# Editing a nanobody against an MftR C-terminal domain protein

The target is an MftR C-terminal domain-containing protein from Micrococcales. Its site is helical, with one stretch running from P33 to R45 and another from T86 to G98.

Target sequence: MGSPVPQEVSDELKRVVERWQQLPLDHALSRMPLAREVVQALADRVSGSRGRSHTEVPDLGPAVVMDQLTVMVHDVFVTEPDADPTDVVTALSGIRKGL

Starting nanobody: QLQLVESGGGLVQAGGSMRLSCAASRNFIFFNMGWHRQAPGKQRELVAKIFFSRTDYADSVKGRFTISRDNTKNTVYLQMNSLKVEDTAVYYCAAWKGEDEPDYWGQGTQVTVSS

Co-folded model of the target and the binder:
């Protein structure tokens, strides 16, 4: 059995990561609030599903934030196997369109 | 089921300001939230929308209106400045996912701008 992440989510995540990696540093820095909001929203969803309290995802800069996003996307579907992919695709598309 | 309730509408003179609020019955962080308006004899039109940090506005309100949200209060706001008689309409709060039409609507609040 492969990744728990649905194909439509994986595809959109790939588009986001690829766009992010092409950004000049100053542009990536300006987009950090957008990326971090989505990472934090996904992290809060995972914590809630696990019955844990809120924990702020640390700001480790633009070189790390896409890895954080990838981990949180994965953890949503590990924690909630039946999650509607639309929620996560919508959040990822929101990042991509704001880059 | 997501329920939306608008408040803050009323009568205001042209050039004035008004703030609308939209209270949601539960967390809406994964929804697009927006304000639409319908003037007498016209079709309902999108005024402003917000999704996380992204905001978009109709050309007719850019620079005058600001959409914002408070996720801890499950509330979306529309700050309307430099109001014109043409802004007179019923204002509706709406929520949806993706690029689709809104799934949920409030009952609307009347905004009347007098000259």
């Amino acid at each position: 059995m492969g990744s728990p992440v649905p194909q439509e989510v994986s595809d959109e995540l790939k588009r986001v990561v690829e766009r992010w990696q092409q950004l000049p540093l100053d542009h990536a820095l300006s987009r950090m609030p957008l990326a971090r909001e989505v990472v934090q929203a996904l992290a809060d969803r995972v914590s809630g599903s696990r019955g844990r309290s809120h924990t702020e995802v640390p700001d480790l800069g633009p070189a790390v934030v896409m890895d954080q996003l990838t981990v949180m996307v994965h953890d949503v579907f590990v924690t909630e196997p039946d999650a509607d992919p639309t929620d996560v695709v919508t959040a990822l598309s929101g990042i991509r369109k704001g880059l | 089921q997501l329920q939306l309730v608008e408040s803050g509408g009323g009568l205001v003179q042209a050039g004035g300001s008004m703030r609308l609020s939209c209270a949601a019955s539960r967390n809406f962080i994964f929804f697009n939230m927006g304000w639409h308006r319908q003037a007498p004899g016209k079709q309902r039109e999108l005024v402003a929308k917000i999704f996380f940090s992204r905001t978009d506005y109709a050309d007719s309100v850019k620079g005058r209106f600001t959409i914002s949200r408070d996720n801890t209060k499950n509330t979306v706001y529309l700050q309307m400045n430099s109001l014109k008689v043409e802004d007179t309409a019923v204002y509706y709060c709406a929520a949806w996912k993706g690029e689709d039409e809104p799934d949920y609507w409030g009952q609307g609040t009347q905004v009347t701008v007098s000259s």

Every structure and binding outcome here comes from computation, and none has been measured. Numbering is sequential along each chain and follows no antibody scheme. Each step edits the binder, starting from the best design so far, and is judged against that design.

## The CDR1 and CDR2 face

Step 1: What does F30->R do in CDR1?

Result: Predicted affinity is lower. The binder's F30 rests against target A41, L42, R45 and A91, and the arginine variant has no reliable pose. A positive charge probably suits this largely nonpolar patch poorly, especially beside R45.

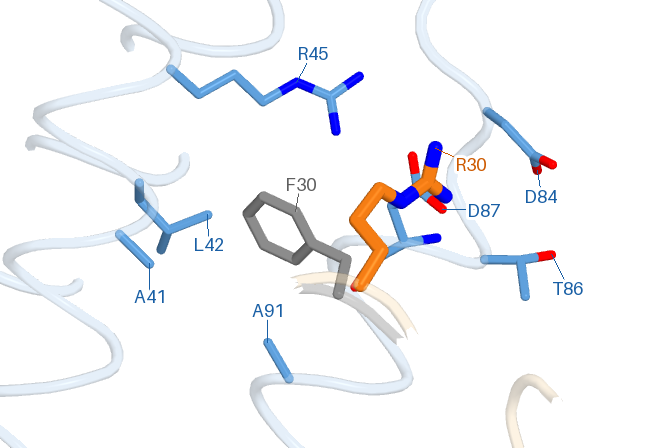
F30->R laid onto the earlier pose near target L42, R45 and A91, with the old side chain gray, the new one orange and target residues blue. The close-ups each come from a single predicted structure, whose polar contacts are dashed; the text goes by what most predictions agree on, which may be fewer bonds.

Step 2: How does R54->K in CDR2 fare?

Result: The edit is predicted to diminish binding. The binder's R54 lies against target L34 and K97, while lysine's placement is uncertain. Both are positive, so the difference may lie in reach or shape.

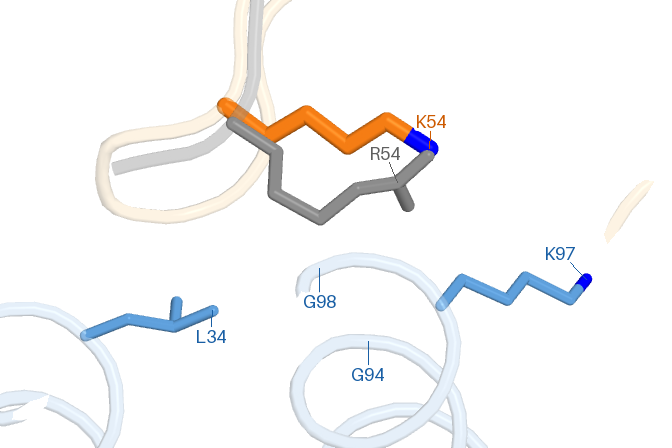
R54->K beside target L34, G94, K97 and G98.

Step 3: What happens with F51->W and S53->G together in CDR2?

Result: This is expected to be a weaker binder, and its pose is unresolved. The binder's F51 covers target T90, A91 and G94, while S53 hydrogen-bonds to target E37. Tryptophan adds bulk and glycine removes a hydroxyl, and either could be responsible.

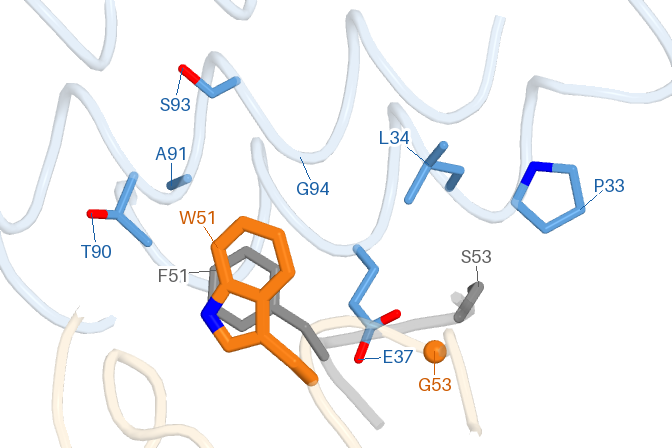
F51->W and S53->G with target E37, T90, A91 and G94.

Step 4: And S53->I on its own?

Result: Predicted affinity drops, with no dependable structure to inspect. Isoleucine, like glycine, lacks serine's hydroxyl, which suggests that hydrogen bonding to the carboxylate of target E37 matters.

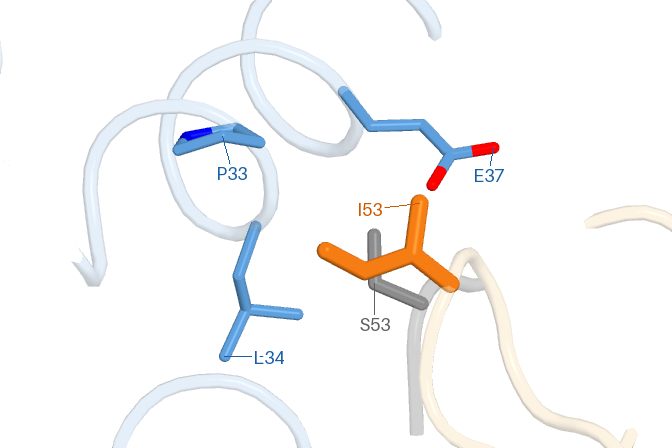
S53->I near target P33, L34 and E37.

Step 5: What follows from F52->K in CDR2?

Result: Predicted affinity is far lower. The binder's F52 sits against target E37, V38 and A41, and the variant cannot be placed reliably. Lysine could in principle pair with E37, but covering the nonpolar valine and alanine appears to matter more.

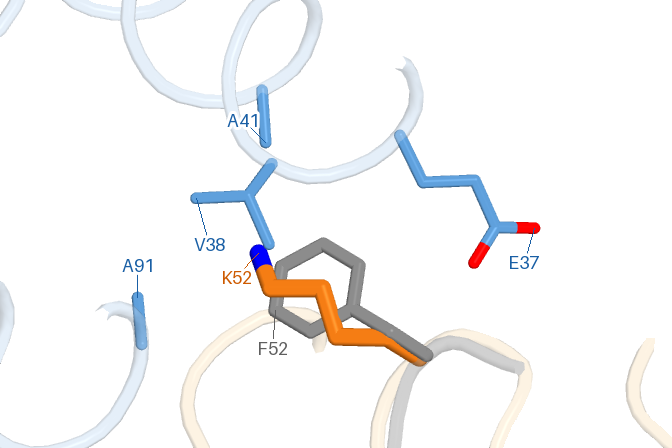
F52->K laid onto the earlier pose, by target E37, V38 and A41.

Step 6: What about F52->Y?

Result: Tyrosine is predicted to diminish binding. It keeps the ring and adds a hydroxyl, which may be awkward to accommodate near target V38 and A41, though the new contacts are uncertain.

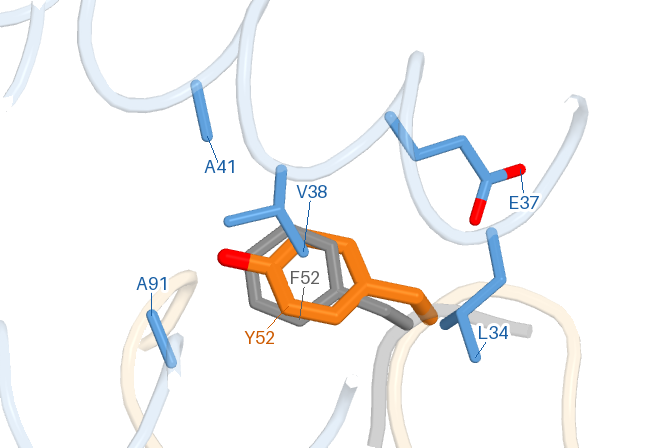
F52->Y with target L34, E37, V38 and A41.

Step 7: How do N32->A in CDR1 and F51->M combine?

Result: The pair is expected to make a weaker binder. The binder's N32 only grazes target T90, whereas F51 lies across T90, A91 and G94. Losing the flat ring is a plausible cause, but the edits are not separated and no clear pose emerges.

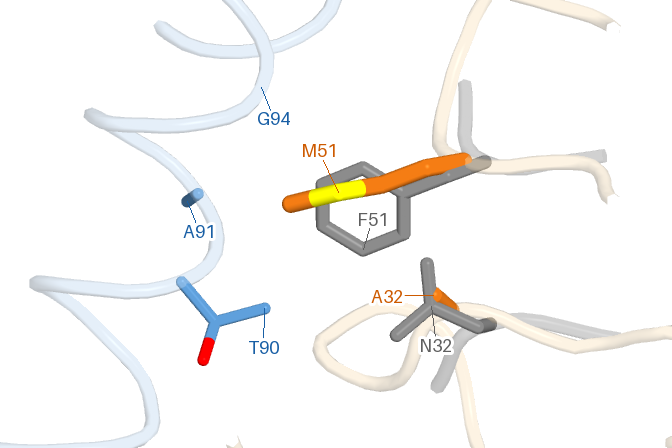
F51->M and N32->A near target T90, A91 and G94.

Step 8: What comes of F30->N with R54->Y?

Result: Predicted affinity is lower, and the binding geometry is unclear. Asparagine replaces the ring beside target L42 and A91 with a small polar amide, probably giving up hydrophobic contact. Tyrosine, replacing the arginine beside target L34, may also contribute.

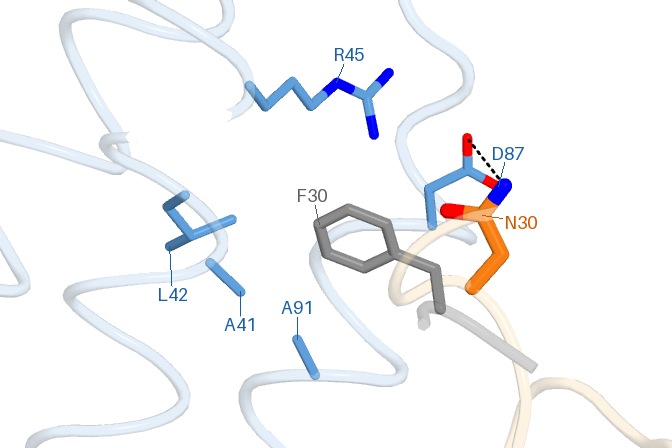
F30->N among target A41, L42, R45 and A91.

Step 9: Where do F52->R and R54->Q take the design?

Result: Together they are predicted to diminish binding sharply. No trustworthy pose is available, but the outcome echoes step 5, where a positive charge also replaces the ring facing target V38. Glutamine's share is unknown.

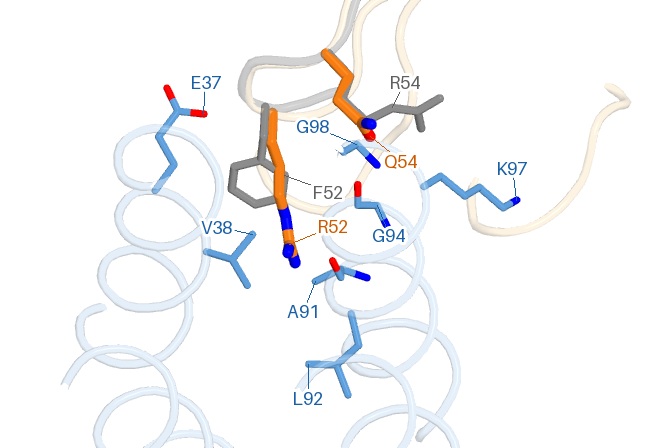
F52->R and R54->Q laid onto the earlier pose, with target E37, V38, G94 and K97.

Step 10: What is the effect of F30->M plus F51->L?

Result: A weaker binder is expected. Both original rings touch target A91, and their replacements cannot be located with confidence. Methionine and leucine are still hydrophobic, so size or flatness seems to count at one or both positions.

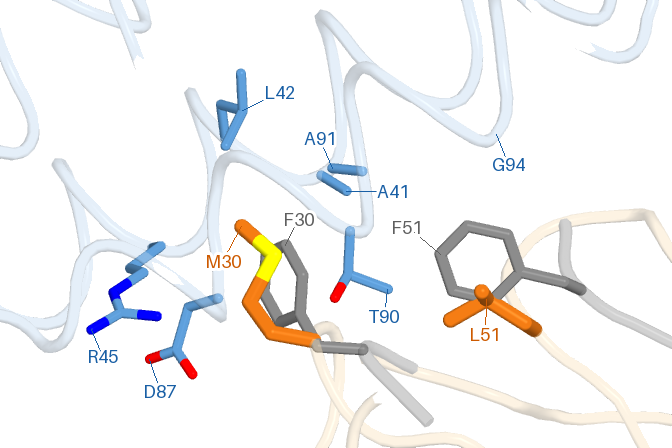
F30->M and F51->L with target L42, T90, A91 and G94.

## The surrounding loop positions and CDR3

Step 11: What do I29->Y in CDR1 and E99->Q in CDR3 change?

Result: Predicted affinity falls, so the starting nanobody remains the best design so far. Its I29 touches target A41, and its E99 forms a salt bridge with target K97. The variant's pose is uncertain, and either the larger ring or the lost charge could explain the decline.

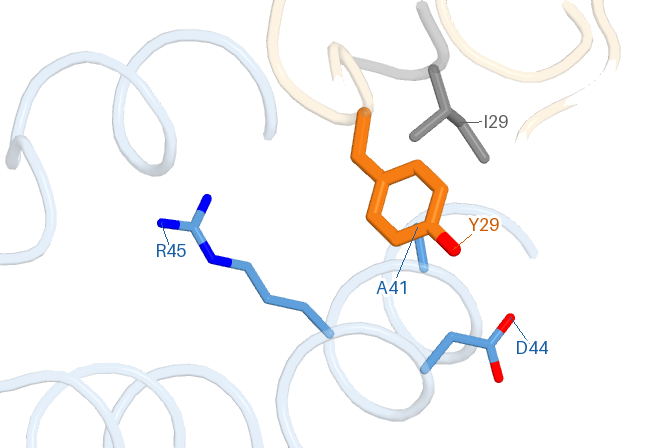
I29->Y beside target A41, D44 and R45.

Step 12: How does R54->L compare?

Result: It is predicted to boost binding and is carried forward. Leucine keeps the contact with target L34 and trades target K97 for G94 and G98, while the binder's I29 leaves target A41. A compact nonpolar side chain may suit the surface these glycines expose. Unlike arginine or lysine, it also brings no positive charge near target K97.

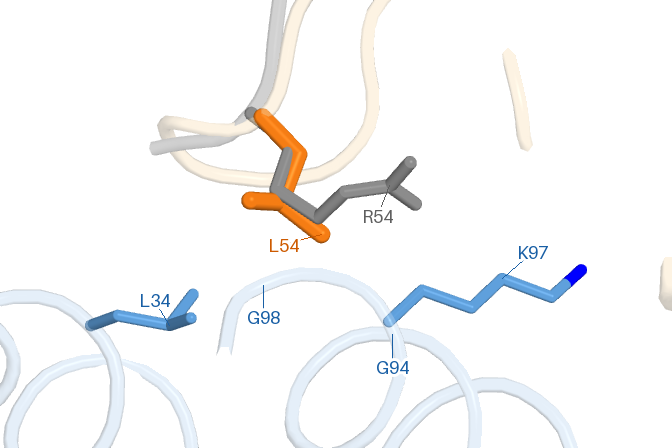
R54->L with target L34, G94, K97 and G98.

Step 13: What does F31->G do in CDR1?

Result: Predicted affinity is higher, and the edit stays. The binder's F31 has no consistent target contact, and glycine just brushes target T90. Elsewhere, the binder's F51 exchanges target T90 for V38. The binder's K97 gains a backbone hydrogen bond to target T90, while losing its contact with T86 and salt bridge with D87. Removing the ring may let the loops settle differently.

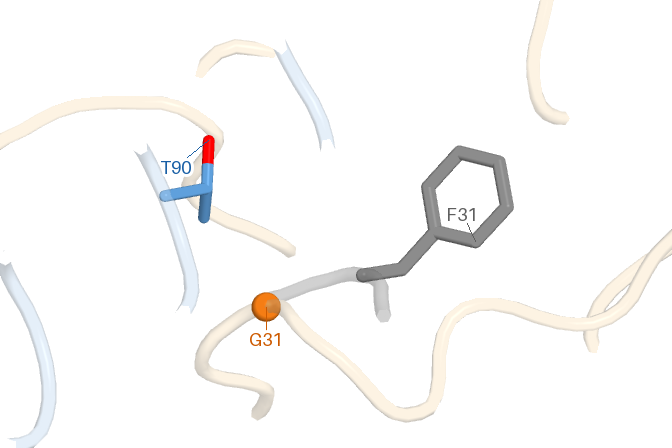
F31->G near target T90.

Step 14: What happens when CDR3 takes K97->N and E99->D?

Result: This is expected to be a stronger binder, and both edits are kept. The binder's N97 retains the backbone hydrogen bond to target T90 and adds packing against T86 and T90. Where E99 hydrogen-bonds to target S93 and pairs with target K97, the shorter D99 hardly reaches that lysine. The binder's L54 also loses target L34. Asparagine's fit may outweigh these losses, but neither edit is tested alone.

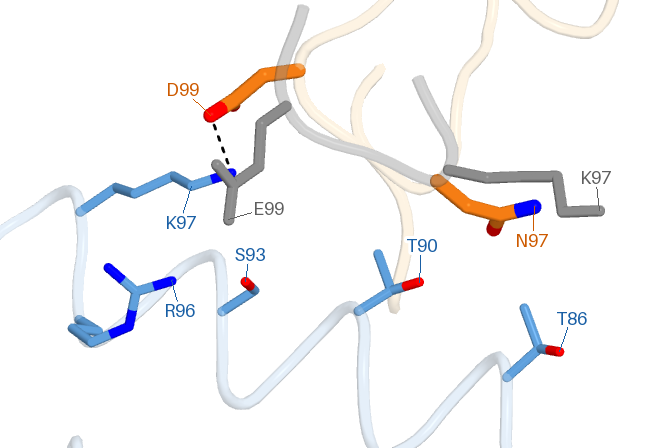
Binder edits K97->N and E99->D with target T86, T90, S93 and K97.

Step 15: How does N32->S in CDR1 turn out?

Result: The edit is predicted to boost binding and joins the best design so far. Asparagine skims target T90 and serine makes no lasting contact, so the benefit is probably indirect. The binder's F51 gains target I95, its L54 regains target L34, and its D100 forms a salt bridge with target K97, although its N97 loses target T86.

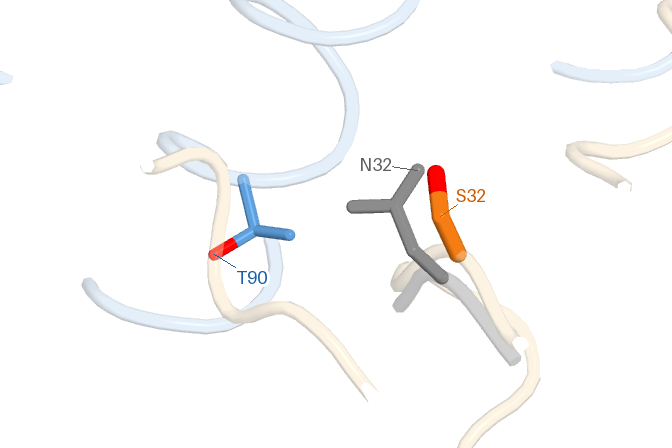
N32->S beside target T90.

## The phenylalanines facing the helices

Step 16: What does F52->V do to this design?

Result: A much weaker binder is expected, with no well-defined pose. Valine is nonpolar, but probably too short to cover target E37, V38 and A41 as the ring does.

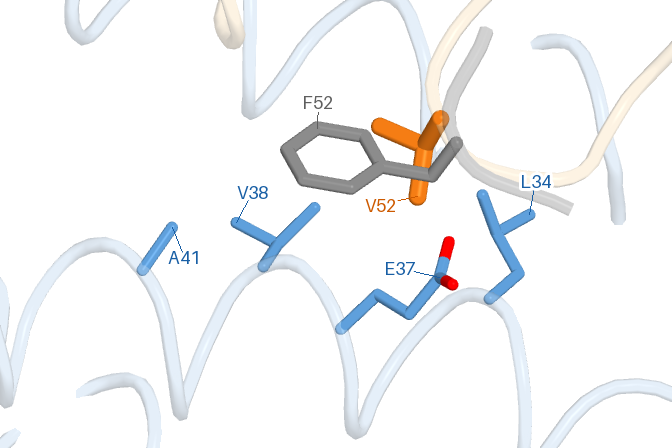
F52->V with target L34, E37, V38 and A41.

Step 17: How about F30->L?

Result: Predicted affinity is lower. The binder's F30 now contacts target A41, L42, R45, D87 and A91, and its backbone hydrogen-bonds to that of A91. Leucine keeps L42, D87 and A91 but loses A41, R45 and that bond. The binder's G98 and D100 also lose their backbone hydrogen bond and salt bridge, respectively, to target K97, suggesting that the ring helps seat the wider interface.

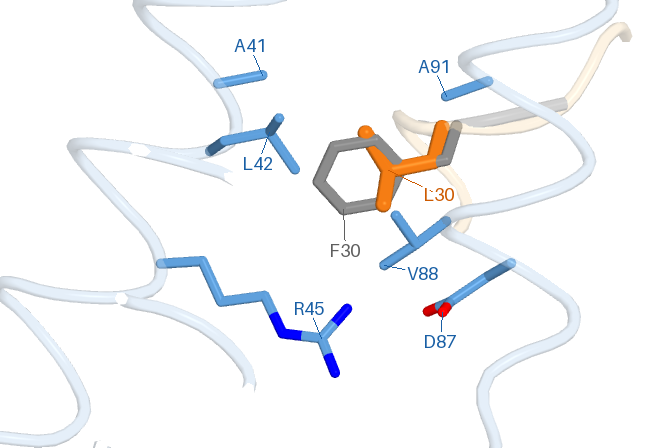
F30->L among target A41, L42, R45, D87 and A91.

Step 18: What is the effect of F51->Y?

Result: It is predicted to diminish binding greatly. The binder's F51 nestles among target L34, V38, A91, G94 and I95. Tyrosine gains a hydrogen bond to the backbone of A91 but loses V38 and I95. The new bond apparently cannot repay the lost nonpolar packing.

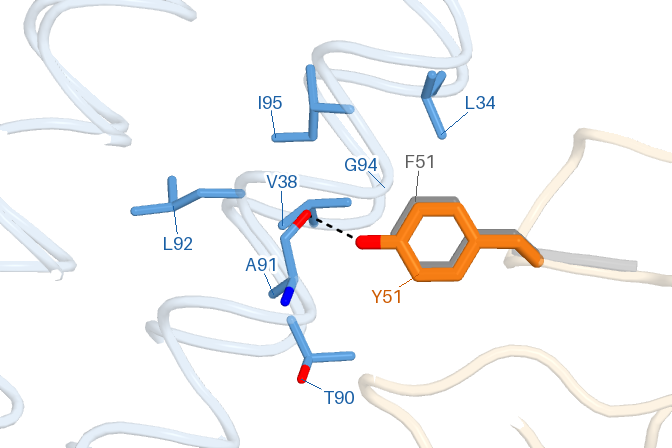
F51->Y with target L34, V38, A91, G94 and I95.

## What this target wants from a binder

The best design overall comes from step 15 and carries F31->G, N32->S, R54->L, K97->N and E99->D. Its predicted affinity is far higher than the starting nanobody's, and its interface is modelled with confidence.

Final nanobody: QLQLVESGGGLVQAGGSMRLSCAASRNFIFGSMGWHRQAPGKQRELVAKIFFSLTDYADSVKGRFTISRDNTKNTVYLQMNSLKVEDTAVYYCAAWNGDDEPDYWGQGTQVTVSS

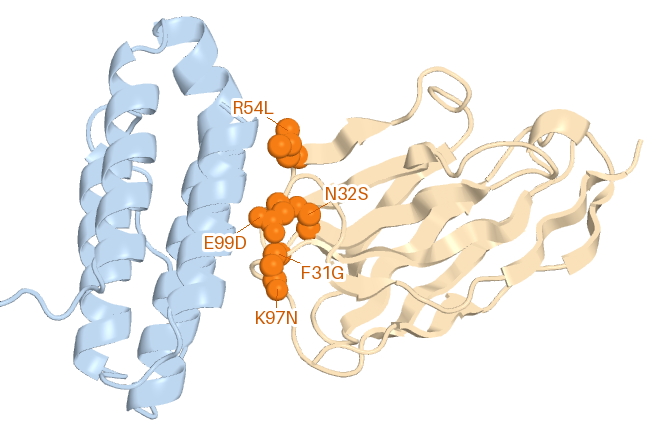
The whole final complex, with the target pale blue, the binder pale orange and side chains that differ from the start as orange spheres.

The predictions favor phenylalanine at binder positions 30, 51 and 52, covering the largely nonpolar surface around target V38, A41, L42, A91 and I95. Beside these rings, they favor serine at 53 to hydrogen-bond with target E37, and leucine at 54 against target L34. Small residues are preferred at 31 and 32, probably for indirect reasons.

In CDR3, the binder's N97 and D99 are favored as a pair. This loop supplies polar contacts, with N97 making a backbone hydrogen bond to target T90, and the binder's G98 and D100 engaging target K97.

The predictions argue against positive charge at binder positions 30, 52 and 54, against losing the hydroxyl at 53, and against swapping the central rings for aliphatic side chains. Even tyrosine, which differs by a single hydroxyl, lowers predicted affinity at 51 and 52.